# Nanobody design against a Bacteroidota stress responsive protein

The target is a stress responsive protein from Bacteroidota: MVQHIVMWKLNDSLEGKNKETLGKELKSQLLLLKEKIKEIVTLEVGLNSAYPERNHDIVLVITFKNFADLDVYAKHPEHVKVVEFVRSITHSRSAVDYEY

Starting nanobody, numbered sequentially along the chain: QVQLQESGGGLVQAGGSLRLSCAASGRTFSIEVIGWFRKAPGKEREFVAAIGMDVDIPYYADSVKGRFAFSRDNAKNTVYLQMNSLKPEDTAVYYCVALPSGPGPGSTGRAYSYWGQGTQVTVSS

A model of the two together, with the target as the first chain:
């Protein structure tokens, strides 16, 4: 199994939407990927609830069968659309990918 | 558990309109996203439209944007898909889907979505 974990820091606003709204929009789009991309085994999304000064704002946790399926996900057209949105609303990204 | 019941499908001529309904029951308080997917013969399941329950902002597939309109009635736990300017390529079984926010009792990662039985939409030329 492969664990894919990504954390982001959200921008303060975009086009009149505040940070909280942007986070909920991203969460919805990320959750929908579970049904759009068959290679995803499990998917969880969390909005940060504590220590906003030191923590990231949102986390994505995905499992795949192997690194080949992670690569299919990374190149999937539906994932690419979400990446475009992420780039417009975030200023920091941290990630780990590991086999377990 | 969440149960989803679709209605409103049928046969319509190209350029026509239909309104699909999806009534949700059971543990509906846990739904984070609710929406529509469709499956045509010989094609993979395709996303159509969805709404995030907390922000009330609809999302559409490019192929239906401007023609389909998503709405909901929170008092009835019901979502609607108004389908206008229908084309033969819109022919499919339309499924309502609900995605809970986090782990519920007995949840598994793969089975963490609820699907309706589907309603057939057929668009003739």
């Amino acid at each position: 199994m492969v664990q894919h974990i990504v954390m982001w820091k959200l921008n303060d606003s975009l086009e009149g939407k505040n940070k909280e709204t942007l986070g909920k929009e991203l969460k919805s789009q990320l959750l929908l990927l579970k049904e759009k991309i068959k290679e995803i085994v499990t998917l969880e999304v969390g909005l940060n609830s504590a220590y906003p000064e030191r923590n990231h704002d949102i986390v994505l946790v995905i499992t795949f069968k192997n690194f080949a399926d992670l690569d299919v996900y990374a190149k999937h057209p539906e994932h690419v659309k979400v990446v475009e949105f992420v780039r417009s609303i975030t200023h920091s990204r941290s990630a780990v990918d590991y086999e377990y | 558990q969440v149960q989803l019941q679709e209605s409103g499908g049928g046969l319509v001529q190209a350029g026509g309109s239909l309104r699909l309904s999806c009534a949700a029951s059971g543990r509906t308080f846990s739904i984070e996203v609710i929406g529509w997917f469709r499956k045509a013969p010989g094609k993979e399941r395709e996303f159509v439209a969805a709404i995030g329950m907390d922000v009330d902002i609809p999302y559409y597939a490019d192929s239906v944007k401007g023609r389909f309109a998503f709405s909901r009635d929170n008092a009835k736990n019901t979502v609607y898909l108004q389908m206008n300017s229908l084309k033969p390529e819109d022919t499919a079984v339309y499924y309502c889907v609900a995605l809970p926010s986090g782990p519920g009792p007995g949840s598994t990662g793969r089975a963490y979505s609820y699907w309706g039985q589907g309603t057939q939409v057929t668009v003739s030329s």

All structures and outcomes described here are computed, and none comes from a measurement.

## D54N

The first substitution turns the binder's D54, a CDR2 residue lying against target K24, into its neutral amide. The variant ranks far lower than the starting design, which remains the running best. No reliable pose emerges, so there are no new contacts to inspect. Because the two side chains are nearly the same size, the likely cause is the loss of a negative charge beside the lysine.

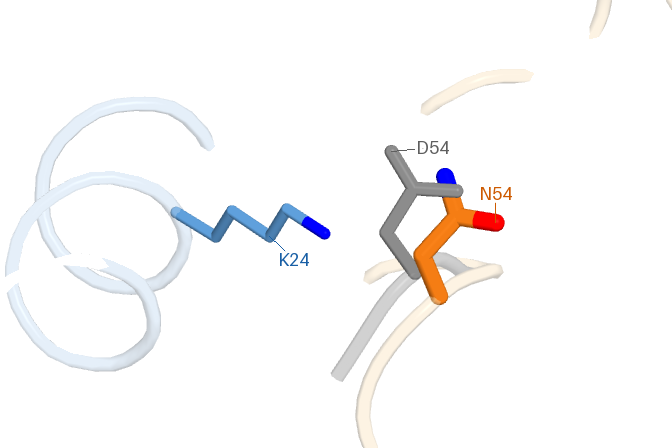
D54N overlaid on the earlier design's pose near target K24, with the old side chain gray, the new one orange and target residues blue. Only one of the repeated predictions is pictured each time, with dashes for its possible hydrogen bonds; the discussion ignores those that don't recur across predictions.

## P103V

Valine replaces P103, a CDR3 residue with no consistent target contact. The ranking is essentially unchanged, and the substitution is not kept. V103 has no stable partner either, and the loop appears not to depend on proline's rigidity here.

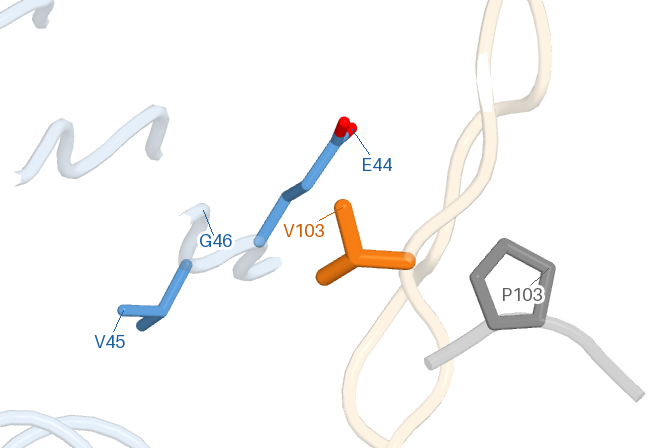
P103V with target E44, V45 and G46, the old binder overlaid on the new pose.

## L99I

In CDR3, L99 touches target L31 and E35, and this variant swaps it for its isomer. The modelled interaction gets stronger, making L99I the running best. I99 contacts target L31 and L32, while binder Y59 loses its packing against target S28. Branching closer to the backbone probably fits the side chain to the two leucines, a better match for a hydrocarbon than glutamate.

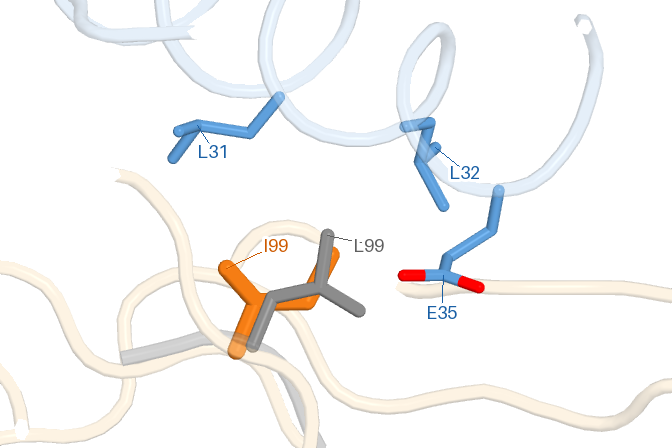
L99I beside target L31, L32 and E35.

## E32D/V55T/I99M

Three binder residues change: E32 in CDR1, which forms a salt bridge with target K27 and touches L31; V55, which rests on target K24; and I99, which meets target L31 and L32. The variant comes out far behind in the prediction and is dropped. It cannot be placed on the target with confidence. A more polar residue at 55 or a flexible methionine at 99 could loosen the packing, but the effects cannot be separated.

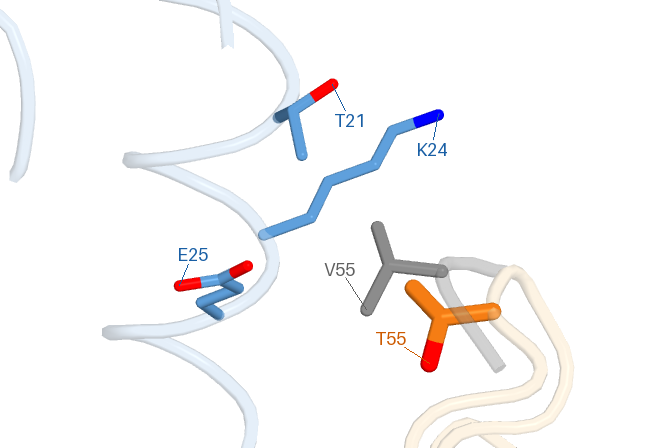
V55T superimposed on the earlier design's pose, with target T21, K24 and E25.

## A50E/D54H

Both substitutions fall in CDR2, where A50 sits against target L32 and D54 against target K24. The modelled interaction gets much weaker, so the running best stands. The prediction settles on no dependable arrangement. Either change could be responsible, since one pushes a larger, charged group toward a leucine and the other removes the acid next to a lysine.

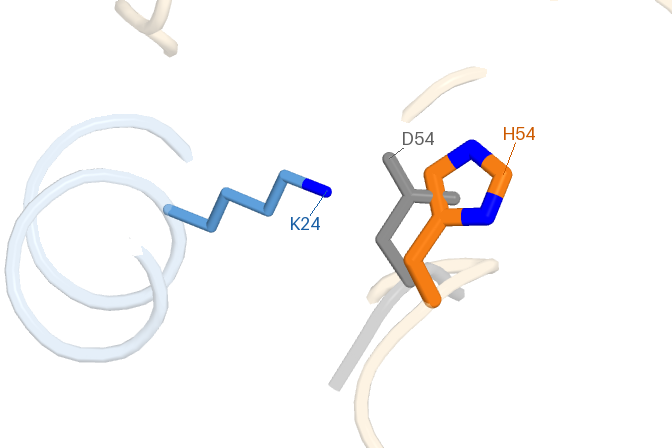
D54H placed on the earlier design's pose, next to target K24.

## E32D/I57W/P100T

This variant shortens E32, the partner of target K27 and L31, and enlarges I57, which touches target E25. It also replaces P100, a CDR3 residue without a lasting contact. It ranks higher, and all three substitutions join L99I in the running best.

D32 keeps the K27 salt bridge and the L31 contact, W57 reaches target K17, and T100 has no regular partner. Binder S101 gains packing on target L31 and recovers the hydrogen bond to K27 seen in the starting design, while binder R110 meets target E44. The benefit may come from the larger aromatic surface or from a resettled CDR3, and no single substitution can take the credit.

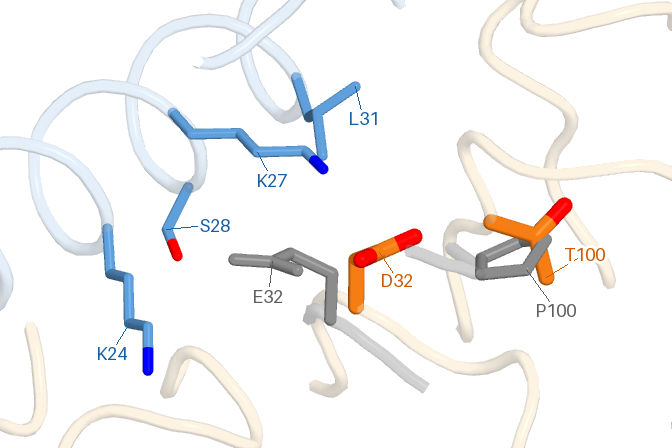
E32D and P100T with target K24, K27, S28 and L31.

## G52L

G52 in CDR2 only grazes target S28, and leucine gives it a sizeable side chain. The modelled interface deteriorates, and glycine stays. L52 lies against target E25 and S28, and the binder's framework E44 forms a salt bridge with target K38, but binder V33 loses target L31. The added bulk may shift the binder, trading hydrophobic packing for less useful contacts.

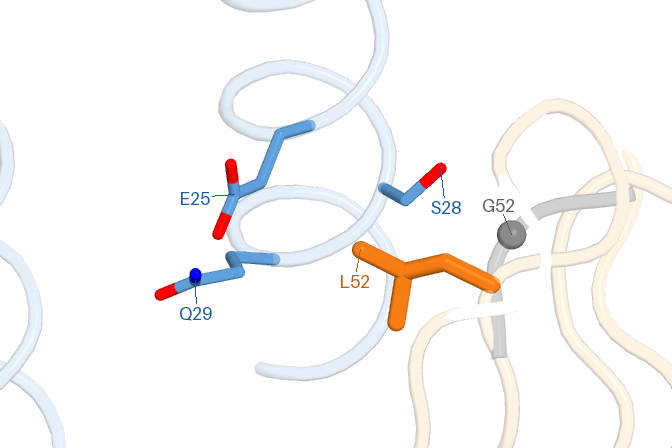
G52L beside target E25, S28 and Q29.

## G109E/S113G

Within CDR3, G109 brushes target E44, while S113 packs against target E35 and hydrogen bonds to it. Changing both ranks far lower, and neither substitution is retained.

E109 forms a salt bridge with target K27 and a backbone hydrogen bond with target V45. Binder T108 engages target E44, and binder I99 reaches target E35. However, G113 hardly meets E35, binder D32 loses its K27 salt bridge, and binder S101 loses both K27 and L31. The new glutamate may compete with the lysine's existing partners, though removing the serine hydroxyl could matter as much.

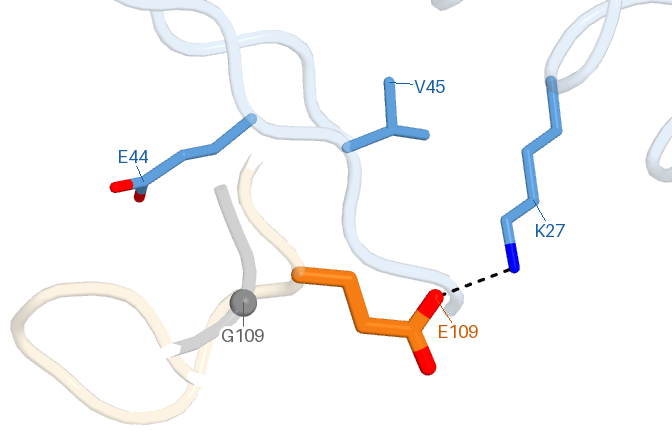
G109E with target K27, E44 and V45.

## A111V/S113P

Binder A111 rests on target L43 and shares a backbone hydrogen bond with it, and S113 bonds to target E35. With valine and proline in their places, the design falls far behind in the prediction and is set aside. V111 touches target L31, K34 and L43, and P113 still touches E35, but both hydrogen bonds are gone. The extra nonpolar contact apparently fails to compensate, and proline may also distort the loop.

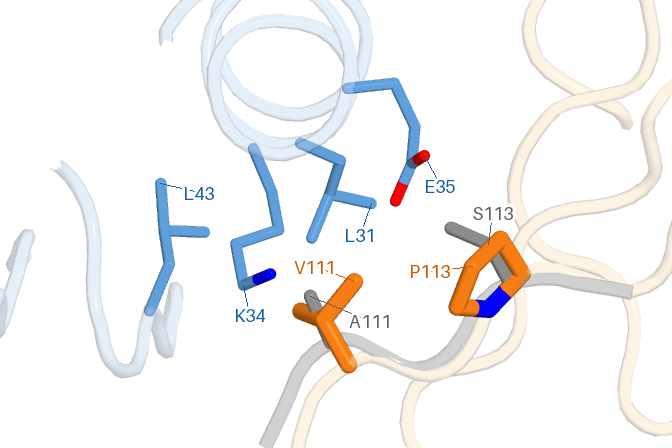
A111V and S113P among target L31, K34, E35 and L43.

## G52R

Arginine now replaces G52, the binder glycine in marginal contact with target S28. The modelled interaction weakens, leaving the running best as it is.

R52 lies along target K24 and S28, binder Y59 hydrogen bonds to S28, and binder E44 again pairs with target K38. Meanwhile, binder V33, V55 and W57 lose their contacts with target L31, K24 and K17, respectively. Leucine and arginine both cost the V33 contact despite their different chemistry, which suggests that size is the problem.

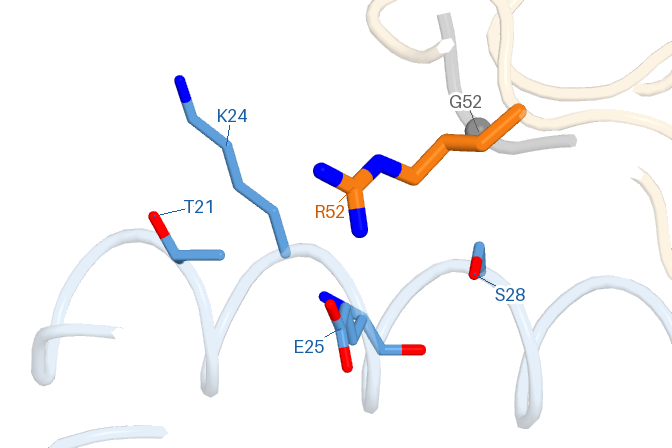
G52R near target T21, K24, E25 and S28.

## P58T/R110I

P58 in CDR2 has no persistent target contact, whereas R110 in CDR3 lies on the target strand residues T42 and E44. Substituting the pair improves the modelled interface, and this variant becomes the running best.

T58 still lacks a stable contact, and I110 keeps only T42. Elsewhere, binder D54 gains a salt bridge with target K24, W57 moves from target K17 to S28 and Q29, and V33 loses target L32. Removing the proline may let CDR2 settle against the helix, although a contribution from I110 cannot be excluded.

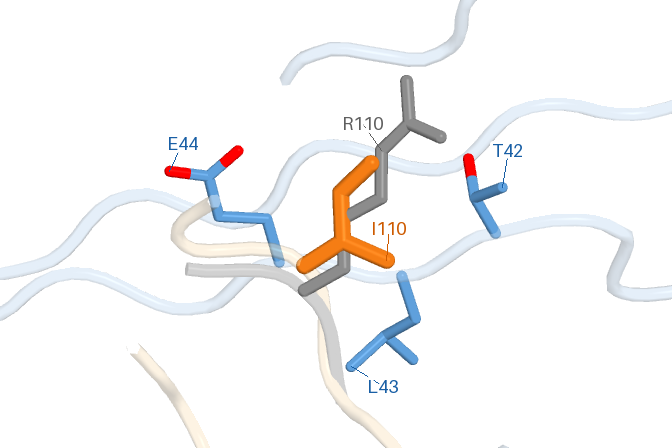
R110I against target T42, L43 and E44.

## D54Y/S113Y

Tyrosines replace binder D54, now salt bridged to target K24, and S113, the hydrogen bond partner of target E35. The result ranks far below the running best and is discarded.

Y54 scarcely reaches K24. Y113 contacts target L31, K34 and E35 and bonds to the L31 backbone, but binder V33, F37 and A111 lose their packing on target L31, L32 and L43, respectively. Both the missing charge pair and crowding at 113 are plausible causes.

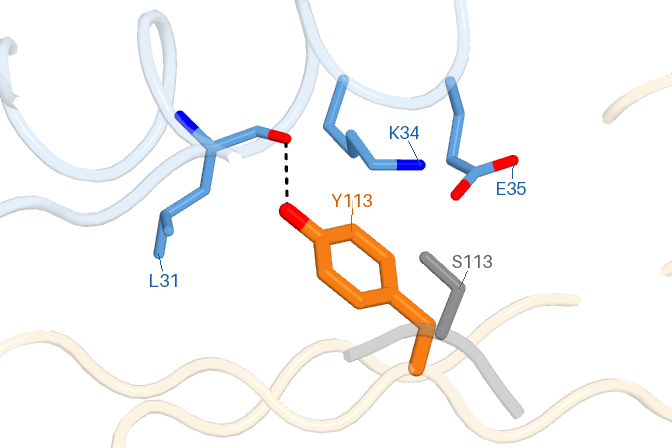
S113Y with target L31, K34 and E35.

## V55T/D56I/I99T

In the running best, V55 touches target K24, D56 skims target E25, and I99 covers target L31 and L32. The triple substitution greatly weakens the modelled interaction and is not adopted. Its placement on the target is too uncertain to assign contacts. Threonine preserves branching at 55 and 99 but brings a hydroxyl to each packing site, which may be costly; the role of D56I is unresolved.

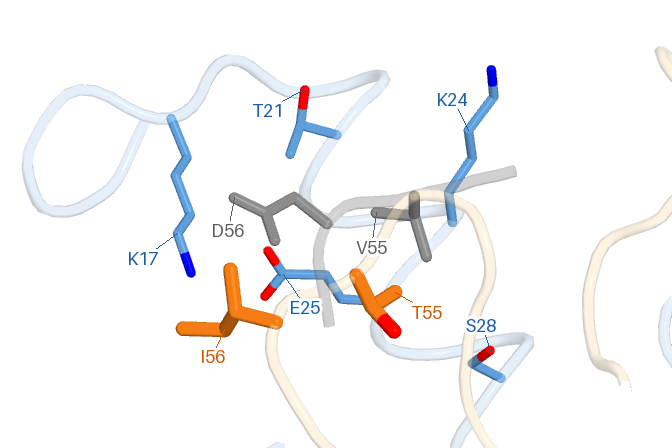
V55T and D56I with target K17, T21, K24, E25 and S28.

## D54N/D56S/I99D

This variant neutralizes D54, which pairs with target K24, and D56, which lies just within reach of target E25. It also puts an acid in place of I99, against target L31 and L32. In the prediction it comes out far behind, and the running best is unchanged. No trustworthy complex results. D54N has already been damaging alone, and a carboxylate against two leucines is probably a further liability.

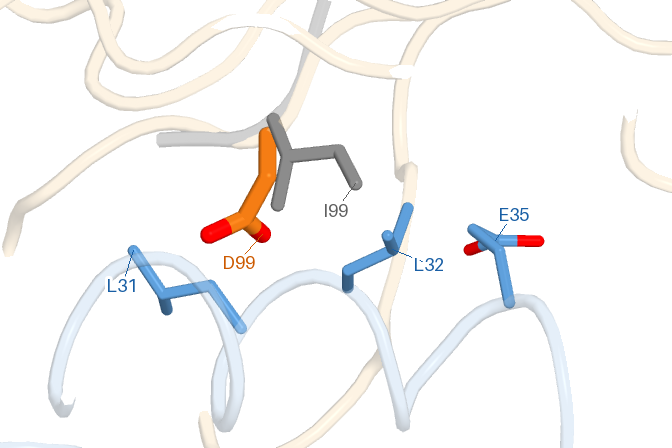
I99D overlaid on the earlier design's pose, with target L31, L32 and E35.

## S101Y

S101 in CDR3 hydrogen bonds to target K27 and touches L31. Tyrosine here ranks lower, so serine is retained. Y101 lies against K27 and bonds to the backbone of target V45, giving up both original interactions. Its hydroxyl probably sits too far from the binder backbone to do the serine's job.

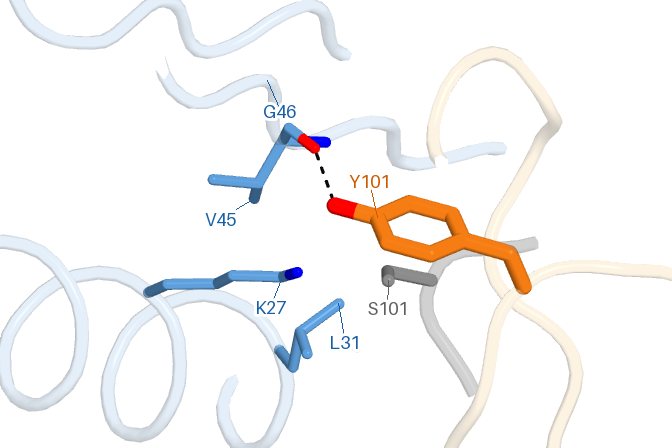
S101Y among target K27, L31, V45 and G46.

## S113H

Binder S113, which touches and hydrogen bonds to target E35, now changes on its own. The modelled interface deteriorates sharply, and histidine is not carried forward. H113 still bonds to E35 and adds contact with target K34, yet binder V33 loses target L31. A hydrogen bond alone therefore seems insufficient, and the ring may be too large for the neighbouring surfaces to fit closely.

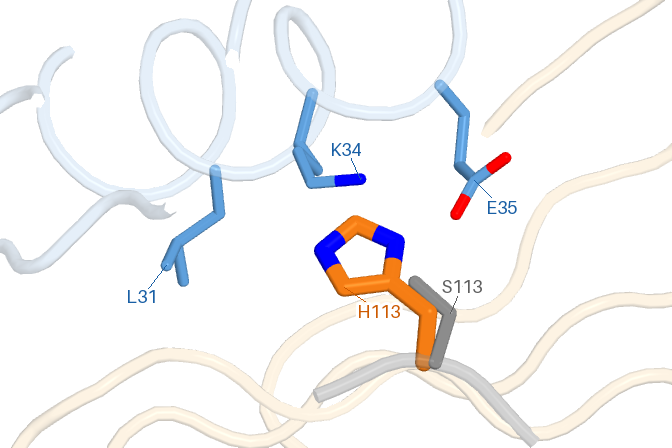
S113H beside target L31, K34 and E35.

## F29Y

This substitution adds a hydroxyl to F29, a CDR1 residue with no sustained target contact. The variant comes out about level with the running best, which keeps phenylalanine. Y29 also stays clear of the target, so the hydroxyl presumably has little to affect.

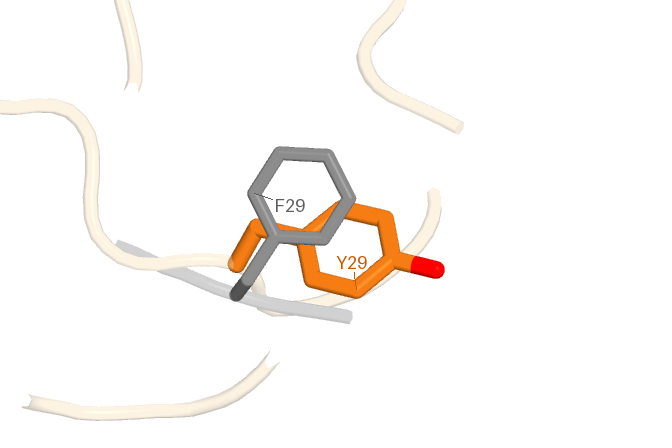
F29Y, with no target residue close enough to draw.

## D32E

Binder D32, salt bridged to target K27 and touching L31, reverts to the starting glutamate. The modelled interaction holds about steady, and D32 stays. E32 keeps both interactions and adds packing along K27. Either acid appears to serve, which suggests that E32D was not the main source of the gain in E32D/I57W/P100T.

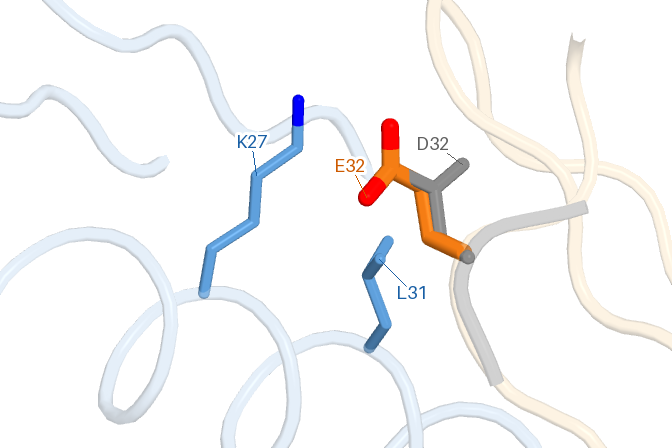
D32E next to target K27 and L31.

## I99N

Asparagine replaces binder I99 at its contact with target L31 and L32. This variant ranks far lower and is not kept. The prediction gives no credible bound pose. The likely cause is a polar amide facing leucine side chains that cannot satisfy its hydrogen bonds, a reading consistent with the variants containing I99T and I99D.

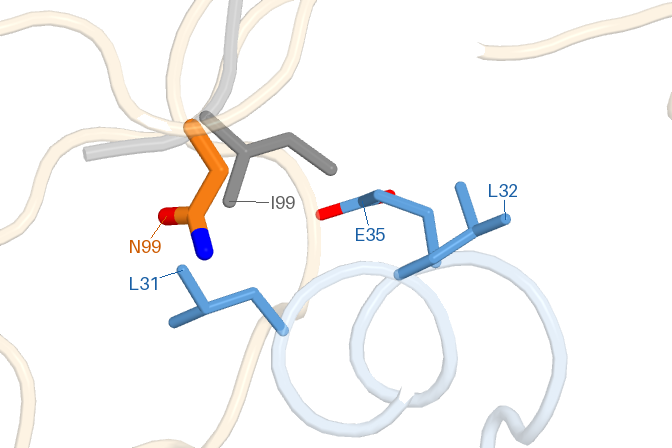
I99N superimposed on the earlier design's pose, with target L31, L32 and E35.

## E32D/I57W/P58T/L99I/P100T/R110I

The best design overall combines these substitutions: QVQLQESGGGLVQAGGSLRLSCAASGRTFSIDVIGWFRKAPGKEREFVAAIGMDVDWTYYADSVKGRFAFSRDNAKNTVYLQMNSLKPEDTAVYYCVAITSGPGPGSTGIAYSYWGQGTQVTVSS

It ranks far higher than the starting design, and its interface is predicted with confidence.

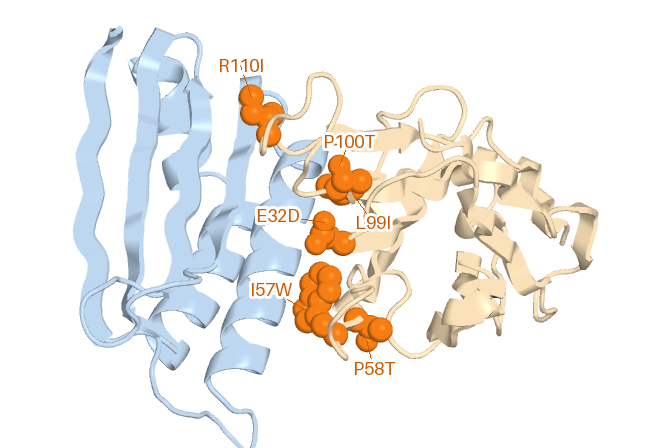
The whole final complex, with the target pale blue, the binder pale orange and side chains that differ from the start as orange spheres.

## What this target wants from a binder

The predictions favor a hydrophobic centre over target L31 and L32, supplied by binder V33, F37, F47, A50 and I99. At 99, isoleucine ranks above leucine and asparagine ranks far below isoleucine. Methionine, threonine and aspartate appear only in combinations, all of which fall far behind.

Around that centre, the favored designs match the helix's charges. Binder D54 pairs with target K24, and even its neutral amide is poorly tolerated. Target K27 takes either acid at binder position 32, together with a hydrogen bond from S101. Target E35 meets binder R45, W115 and S113. Position 113 appears to need a small hydrogen bonding side chain: every variant replacing its serine ranks far lower, though only histidine is tested alone.

At the edges, binder W57 covers target E25, S28 and Q29, I110 rests on target T42, and A111 pairs with the backbone of target L43. Support for W57 and I110, like that for T58 and T100, comes only from combined substitutions.

The predictions argue against polar residues at binder position 99, loss of the acid at 54, and bulky side chains at 52, 101 or 113. Those larger residues often make new contacts, but they repeatedly cost existing packing on target L31 and come out behind.